# Substitutions in a minibinder against a Rieske domain-containing protein

A loop phenylalanine stood out on the target, a Rieske domain-containing protein, offering its aromatic ring to the leucines of an 88-residue, three-helix minibinder. All structures and binding outcomes described here were computed, not measured.

Target sequence: MKKFWYLILFVSVLFSCSENSRRDKNPYIPSYAVNLSIDTNLPAYSNLKFVSNGVIIPNYGAKGIIIFNTGSGYNAFDAACPNQPITSCTAMTIDGINAVCSCDKTAYSLFTGLGGKDYPLKQYRVEFTGTIIHVYN

Starting binder: DDLFMAKLKGKSEEEIKKETIKYIEKQLKAYYKLRKALKGLIKKVKKMAKSGKISKKRGKEALDLLRRLLAEAEMKIEMLKEMKKELQ

At the start, that ring, target Phe111, lay against Leu34, Leu38 and Leu41 of the binder's second helix. The same helix covered target Phe50 and Val51, while the third met target Thr70, Ser72 and Thr112. Each mutant was made from the best design so far and compared with it.

1. D2N, A30F and R58K together sharply decreased predicted affinity, and the mutant could not be placed reliably on the target. Binder Asp2 had hydrogen-bonded to target Asn41, and binder Arg58 to the backbone of target Asp118. Binder Ala30 had grazed target Val51, where a phenylalanine may not have fitted, but the three effects could not be separated.

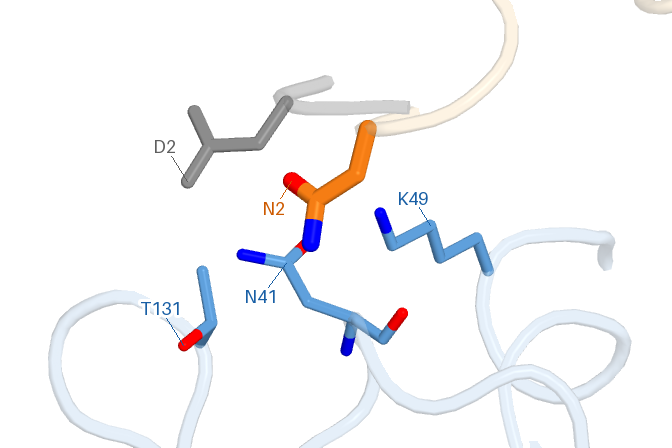
D2N, laid onto the earlier design's pose, with the old side chain gray, the new one orange, and target Asn41, Lys49 and Thr131 blue. These views use one predicted model apiece and draw its polar contacts as dashes; the description keeps to bonds found in a majority of the models.

2. I16A with K17D ranked better, and both were carried forward. Neither second-helix position held a steady target contact before or after. Elsewhere, binder Asp1 lost its salt bridge to target Lys49 and binder Tyr23 left target Phe50, so the contacts did not explain the gain.

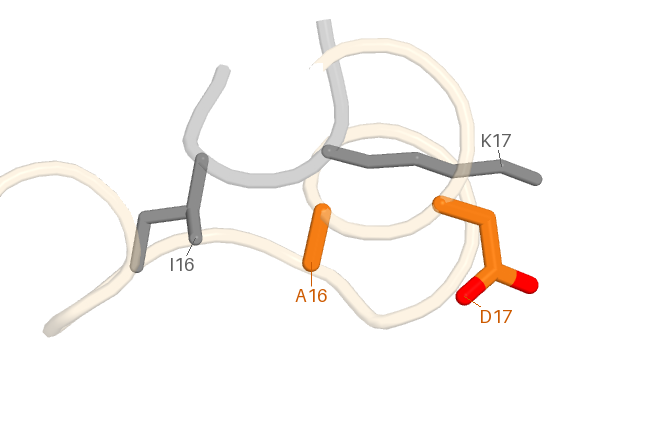
I16A and K17D, with no target residue near enough to draw.

3. L41E increased predicted affinity and was kept. Binder Leu41 had rested against target Phe111; the glutamate preserved that contact, reached target Ile97 and hydrogen-bonded to target Ser109. Its methylene groups probably stood in for the leucine while its carboxylate found a polar partner. Binder Leu66 also gained contact with target Phe111, and binder Lys53 with target Gly116.

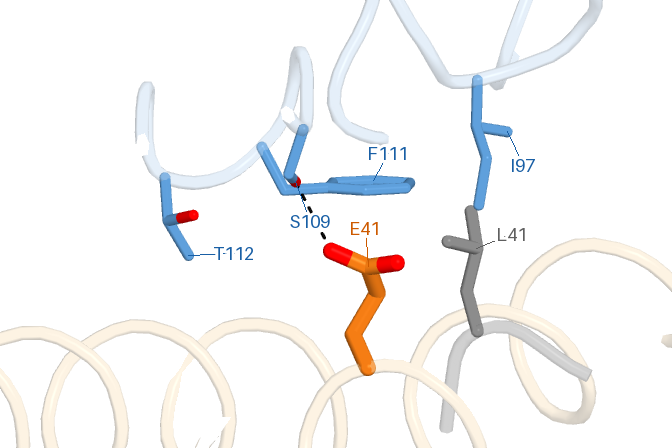
L41E with target Ile97, Ser109, Phe111 and Thr112.

4. Q27H, A37Y and E72D were expected to enhance affinity, and all three were retained. Binder His27 added target Leu14 to the glutamine's contact with target Phe50. Where alanine had met only target Ile97, binder Tyr37 also covered target Ser52 and Phe111. Binder Asp72 kept the hydrogen bond to target Ser72. Broader coverage by the two rings plausibly outweighed lost contacts with target Gly116 and Pro120, though no substitution was tested alone.

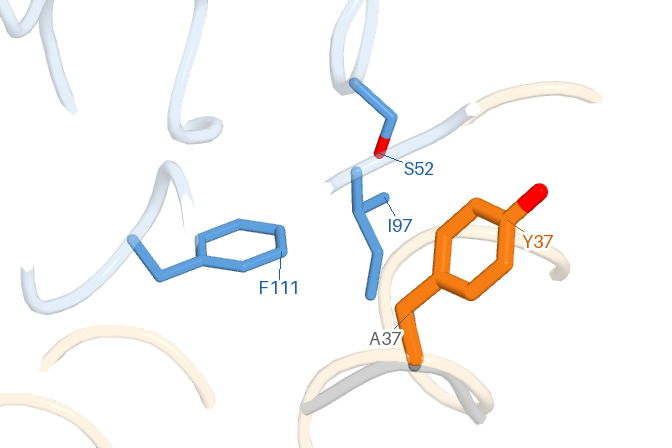
A37Y with target Ser52, Ile97 and Phe111.

5. A30F, K53N and L69N ranked far worse, leaving no dependable model of the complex. Binder Leu69 had leaned on target Thr70, whereas binder Ala30 and Lys53 had only brushed target Val51 and Gly116. A30F had now appeared in two badly ranked mutants, which cast suspicion on it, but replacing a packed leucine with polar asparagine could also have been responsible.

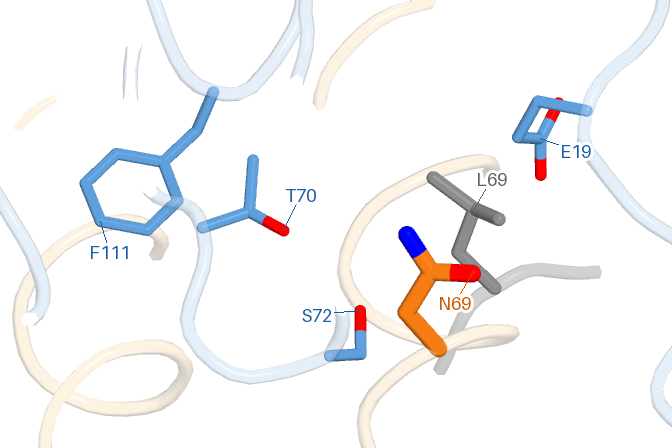
L69N with target Glu19, Thr70, Ser72 and Phe111.

6. D1T and L87G left predicted affinity about the same and were not kept. In the best design so far, binder Asp1 had regained its salt bridge with target Lys49, and threonine gave this up. Binder position 87 had no steady contact either way. A salt bridge at a presumably mobile chain end seemed to be worth little.

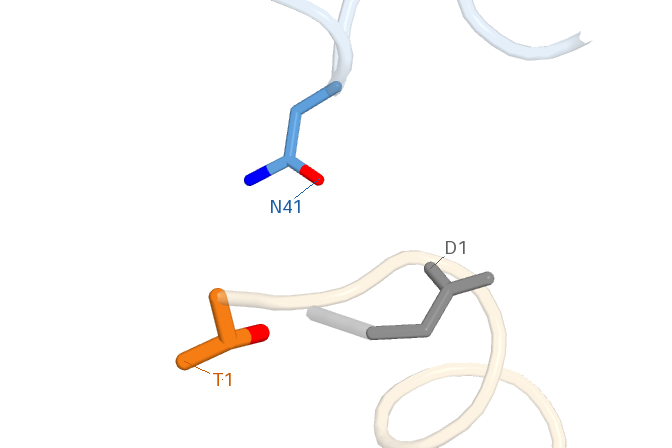
D1T near target Asn41, with the old binder laid onto the new pose.

7. M48F made no appreciable difference to the ranking and was set aside. Binder Met48 had skimmed target Leu114, Gly115 and Gly116, and phenylalanine sat more closely against the glycines. Contacts with target Gly116 and Pro120 returned elsewhere, but binder Leu66 lost target Phe111, so gains and losses may have cancelled.

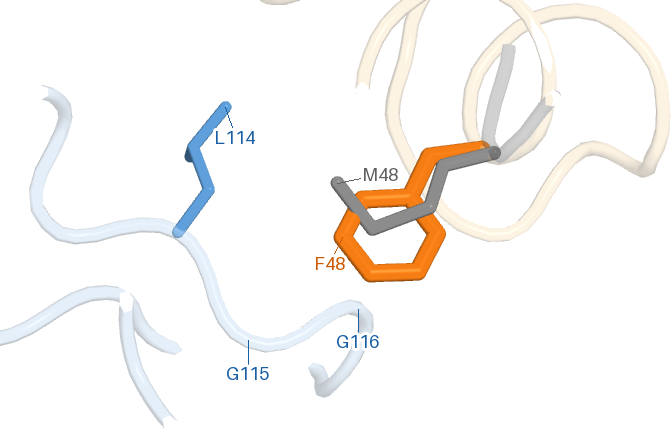
M48F with target Leu114, Gly115 and Gly116.

8. A62D with E86S was expected to reduce affinity greatly, and no reliable binding arrangement emerged. Binder Ala62 had sat against target Thr112, while binder Glu86 had scarcely reached target Lys2. Forcing a larger, charged group into the alanine's space was the likelier cause, although A62D was not tested separately.

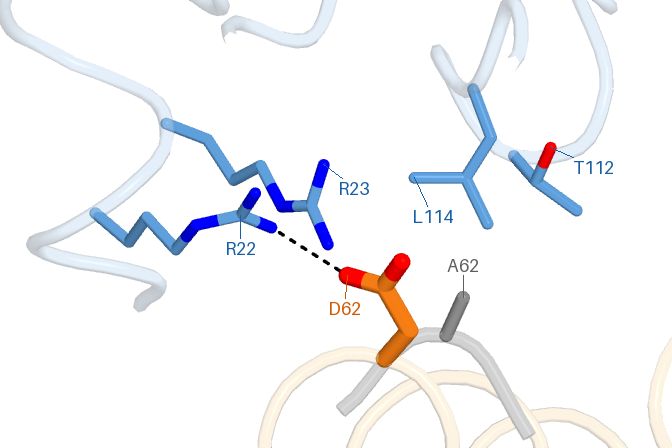
A62D with target Arg22, Arg23, Thr112 and Leu114.

9. K53Y and E86Q ranked about level with the best design so far, which stayed in place. Tyrosine at binder loop position 53 only grazed target Gly116, as lysine had, and binder Gln86 lost the glutamate's faint contact with target Lys2. The added ring apparently found little surface to cover.

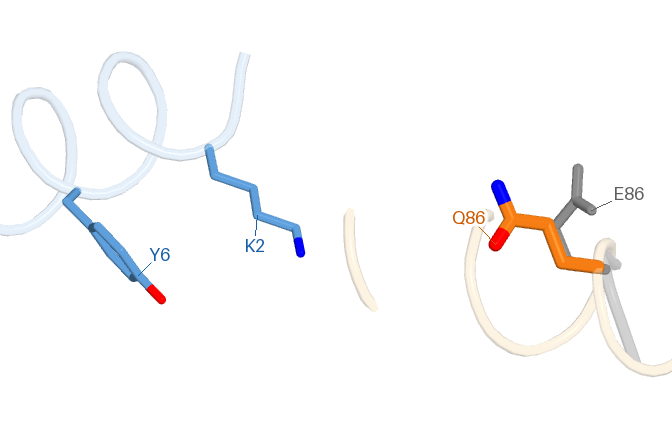
E86Q with target Lys2 and Tyr6.

10. With M83W and E86M, predicted affinity held steady, and neither was adopted. Binder Met83 had nestled against Tyr6, Leu9 and Phe10 of the target's N-terminal helix, yet neither new residue made a lasting contact. That hydrophobic patch seemed to contribute less than its appearance suggested.

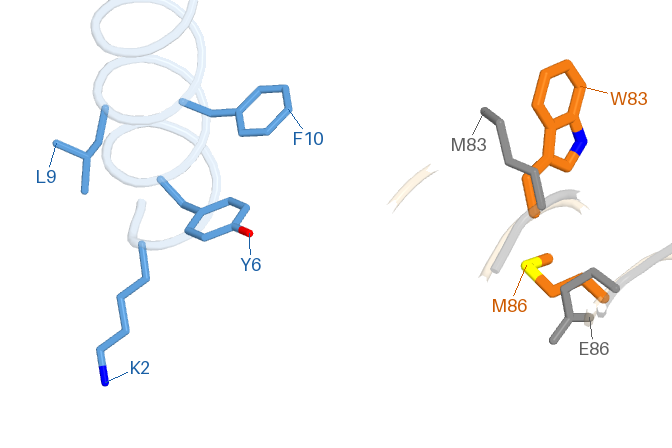
M83W and E86M with target Lys2, Tyr6, Leu9 and Phe10.

11. R58P ranked about the same and was not carried forward. Binder Arg58 had hydrogen-bonded to the backbone of target Asp118, whereas proline merely brushed target Leu114. The bond appeared dispensable, and proline may have been tolerated because the position lay near the start of the third helix.

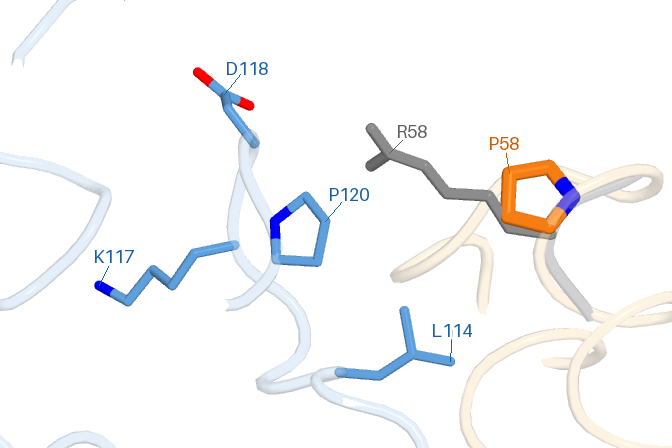
R58P with target Leu114, Lys117, Asp118 and Pro120.

12. L3F had little effect on predicted affinity, so leucine stayed. Binder Leu3, in the first helix, had lain against target Asn41; phenylalanine made only glancing contact with target Asn41 and Lys49. Close packing here was probably of minor importance.

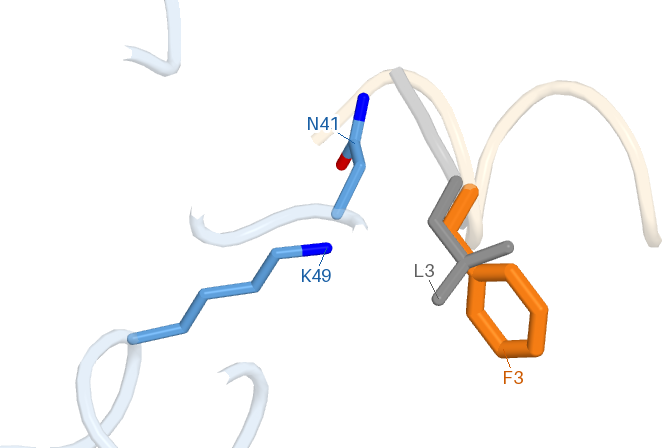
L3F with target Asn41 and Lys49.

13. M83E was expected neither to enhance nor to reduce affinity and was not kept. Glutamate abandoned the methionine's contacts with target Tyr6, Leu9 and Phe10, while binder Lys53 and Arg58 regained target Gly116 and Pro120. As with tryptophan, the result suggested that the design did not depend on packing at binder position 83.

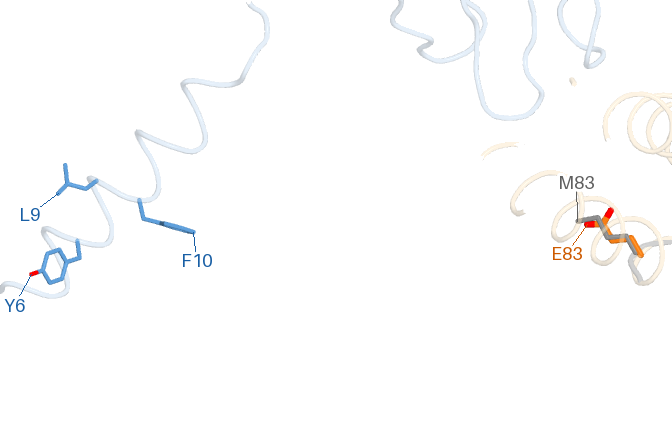
M83E with target Tyr6, Leu9 and Phe10.

14. E13D, Y31S and R68V decreased predicted affinity and were dropped. Binder Tyr31 had covered target Val51, which serine hardly reached, and binder Leu34 lost target Thr70. The other two substitutions removed only marginal contacts with target Lys3 and Glu19. Loss of the ring's packing was the most plausible explanation, though it was not isolated.

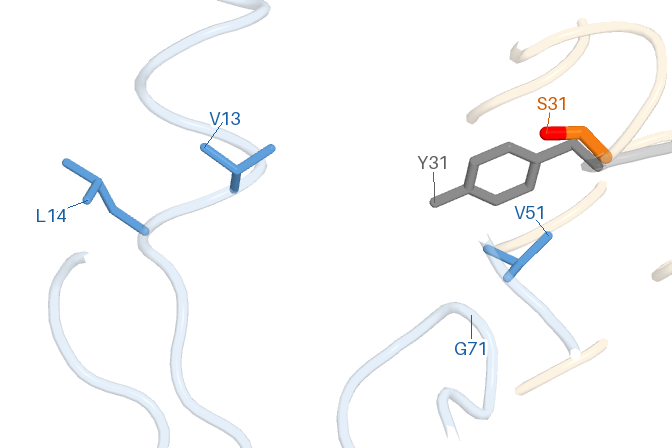
Y31S with target Val13, Leu14, Val51 and Gly71.

15. D2P, L66W and K76T ranked far worse, with no trustworthy placement of the binder. Binder Leu66 had fitted against target Phe111 and Thr112, and binder Lys76 had lain along target Val13 and hydrogen-bonded to the backbone of target Gly71. Binder Asp2 by then only skirted target Asn41 and Thr131. Crowding by tryptophan, threonine's shorter reach or a backbone change from proline could each have contributed.

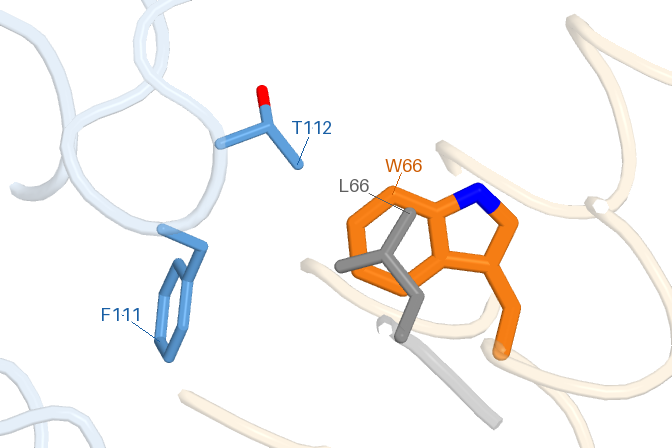
L66W with target Phe111 and Thr112.

16. K26V left the ranking essentially unchanged and was not adopted. Valine touched target Phe50 just as binder Lys26 had, suggesting that the contact relied on the lysine's hydrocarbon portion more than its charge.

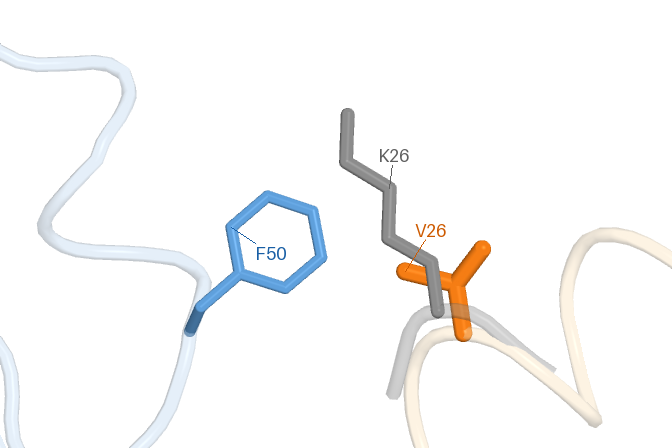
K26V with target Phe50.

17. E86L brought no real change in predicted affinity and was left out. Binder Glu86 had lightly touched target Lys2, and leucine found no steady partner, consistent with a position on the fringe of the interface.

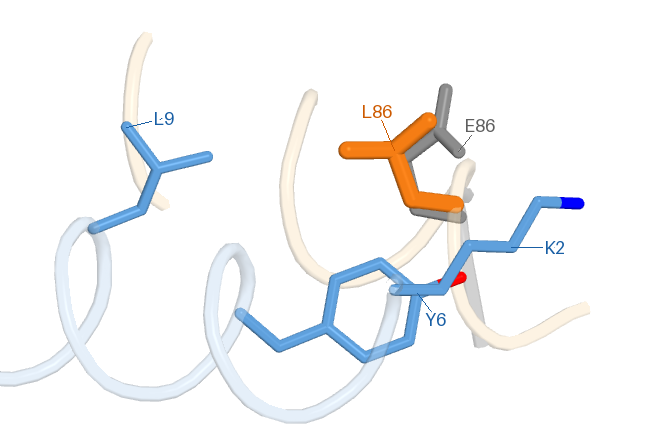
E86L with target Lys2, Tyr6 and Leu9.

The best design overall was mutant 4, carrying I16A, K17D, Q27H, A37Y, L41E and E72D. It ranked far better than the start, and its interface was predicted with confidence.

Final binder: DDLFMAKLKGKSEEEADKETIKYIEKHLKAYYKLRKYLKGEIKKVKKMAKSGKISKKRGKEALDLLRRLLADAEMKIEMLKEMKKELQ

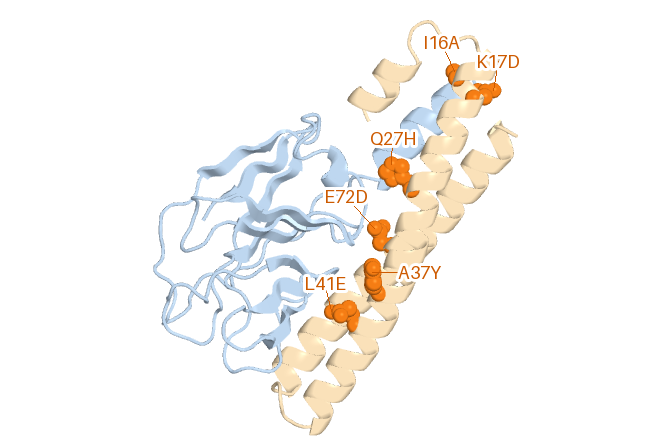
The whole final complex, with the target pale blue, the binder pale orange and side chains that differ from the start as orange spheres.

The predictions favored a binder that surrounded target Phe111 with leucines at positions 34, 38 and 66 and a tyrosine at 37. At binder position 41 they preferred glutamate, which both touched the ring and hydrogen-bonded to target Ser109; this was the only gain traced to a single substitution. Around target Phe50 and Val51, the favored design offered rings at 27 and 31 and an aliphatic stretch at 26. Its third helix set a small Ala62 against target Thr112, a hydrophobic Leu69 against target Thr70, an acidic residue at 72 beside target Ser72, and a long Lys76 reaching target Gly71.

The changes to avoid, all inferred from combined substitutions, were added bulk at binder positions 30 and 66, charge at 62, and small or polar replacements at 31, 69 and 76. The substitutions tried at binder positions 1, 3, 48 and 83 made little difference to predicted affinity, and positions 53, 58 and 86 could also be changed without evident cost.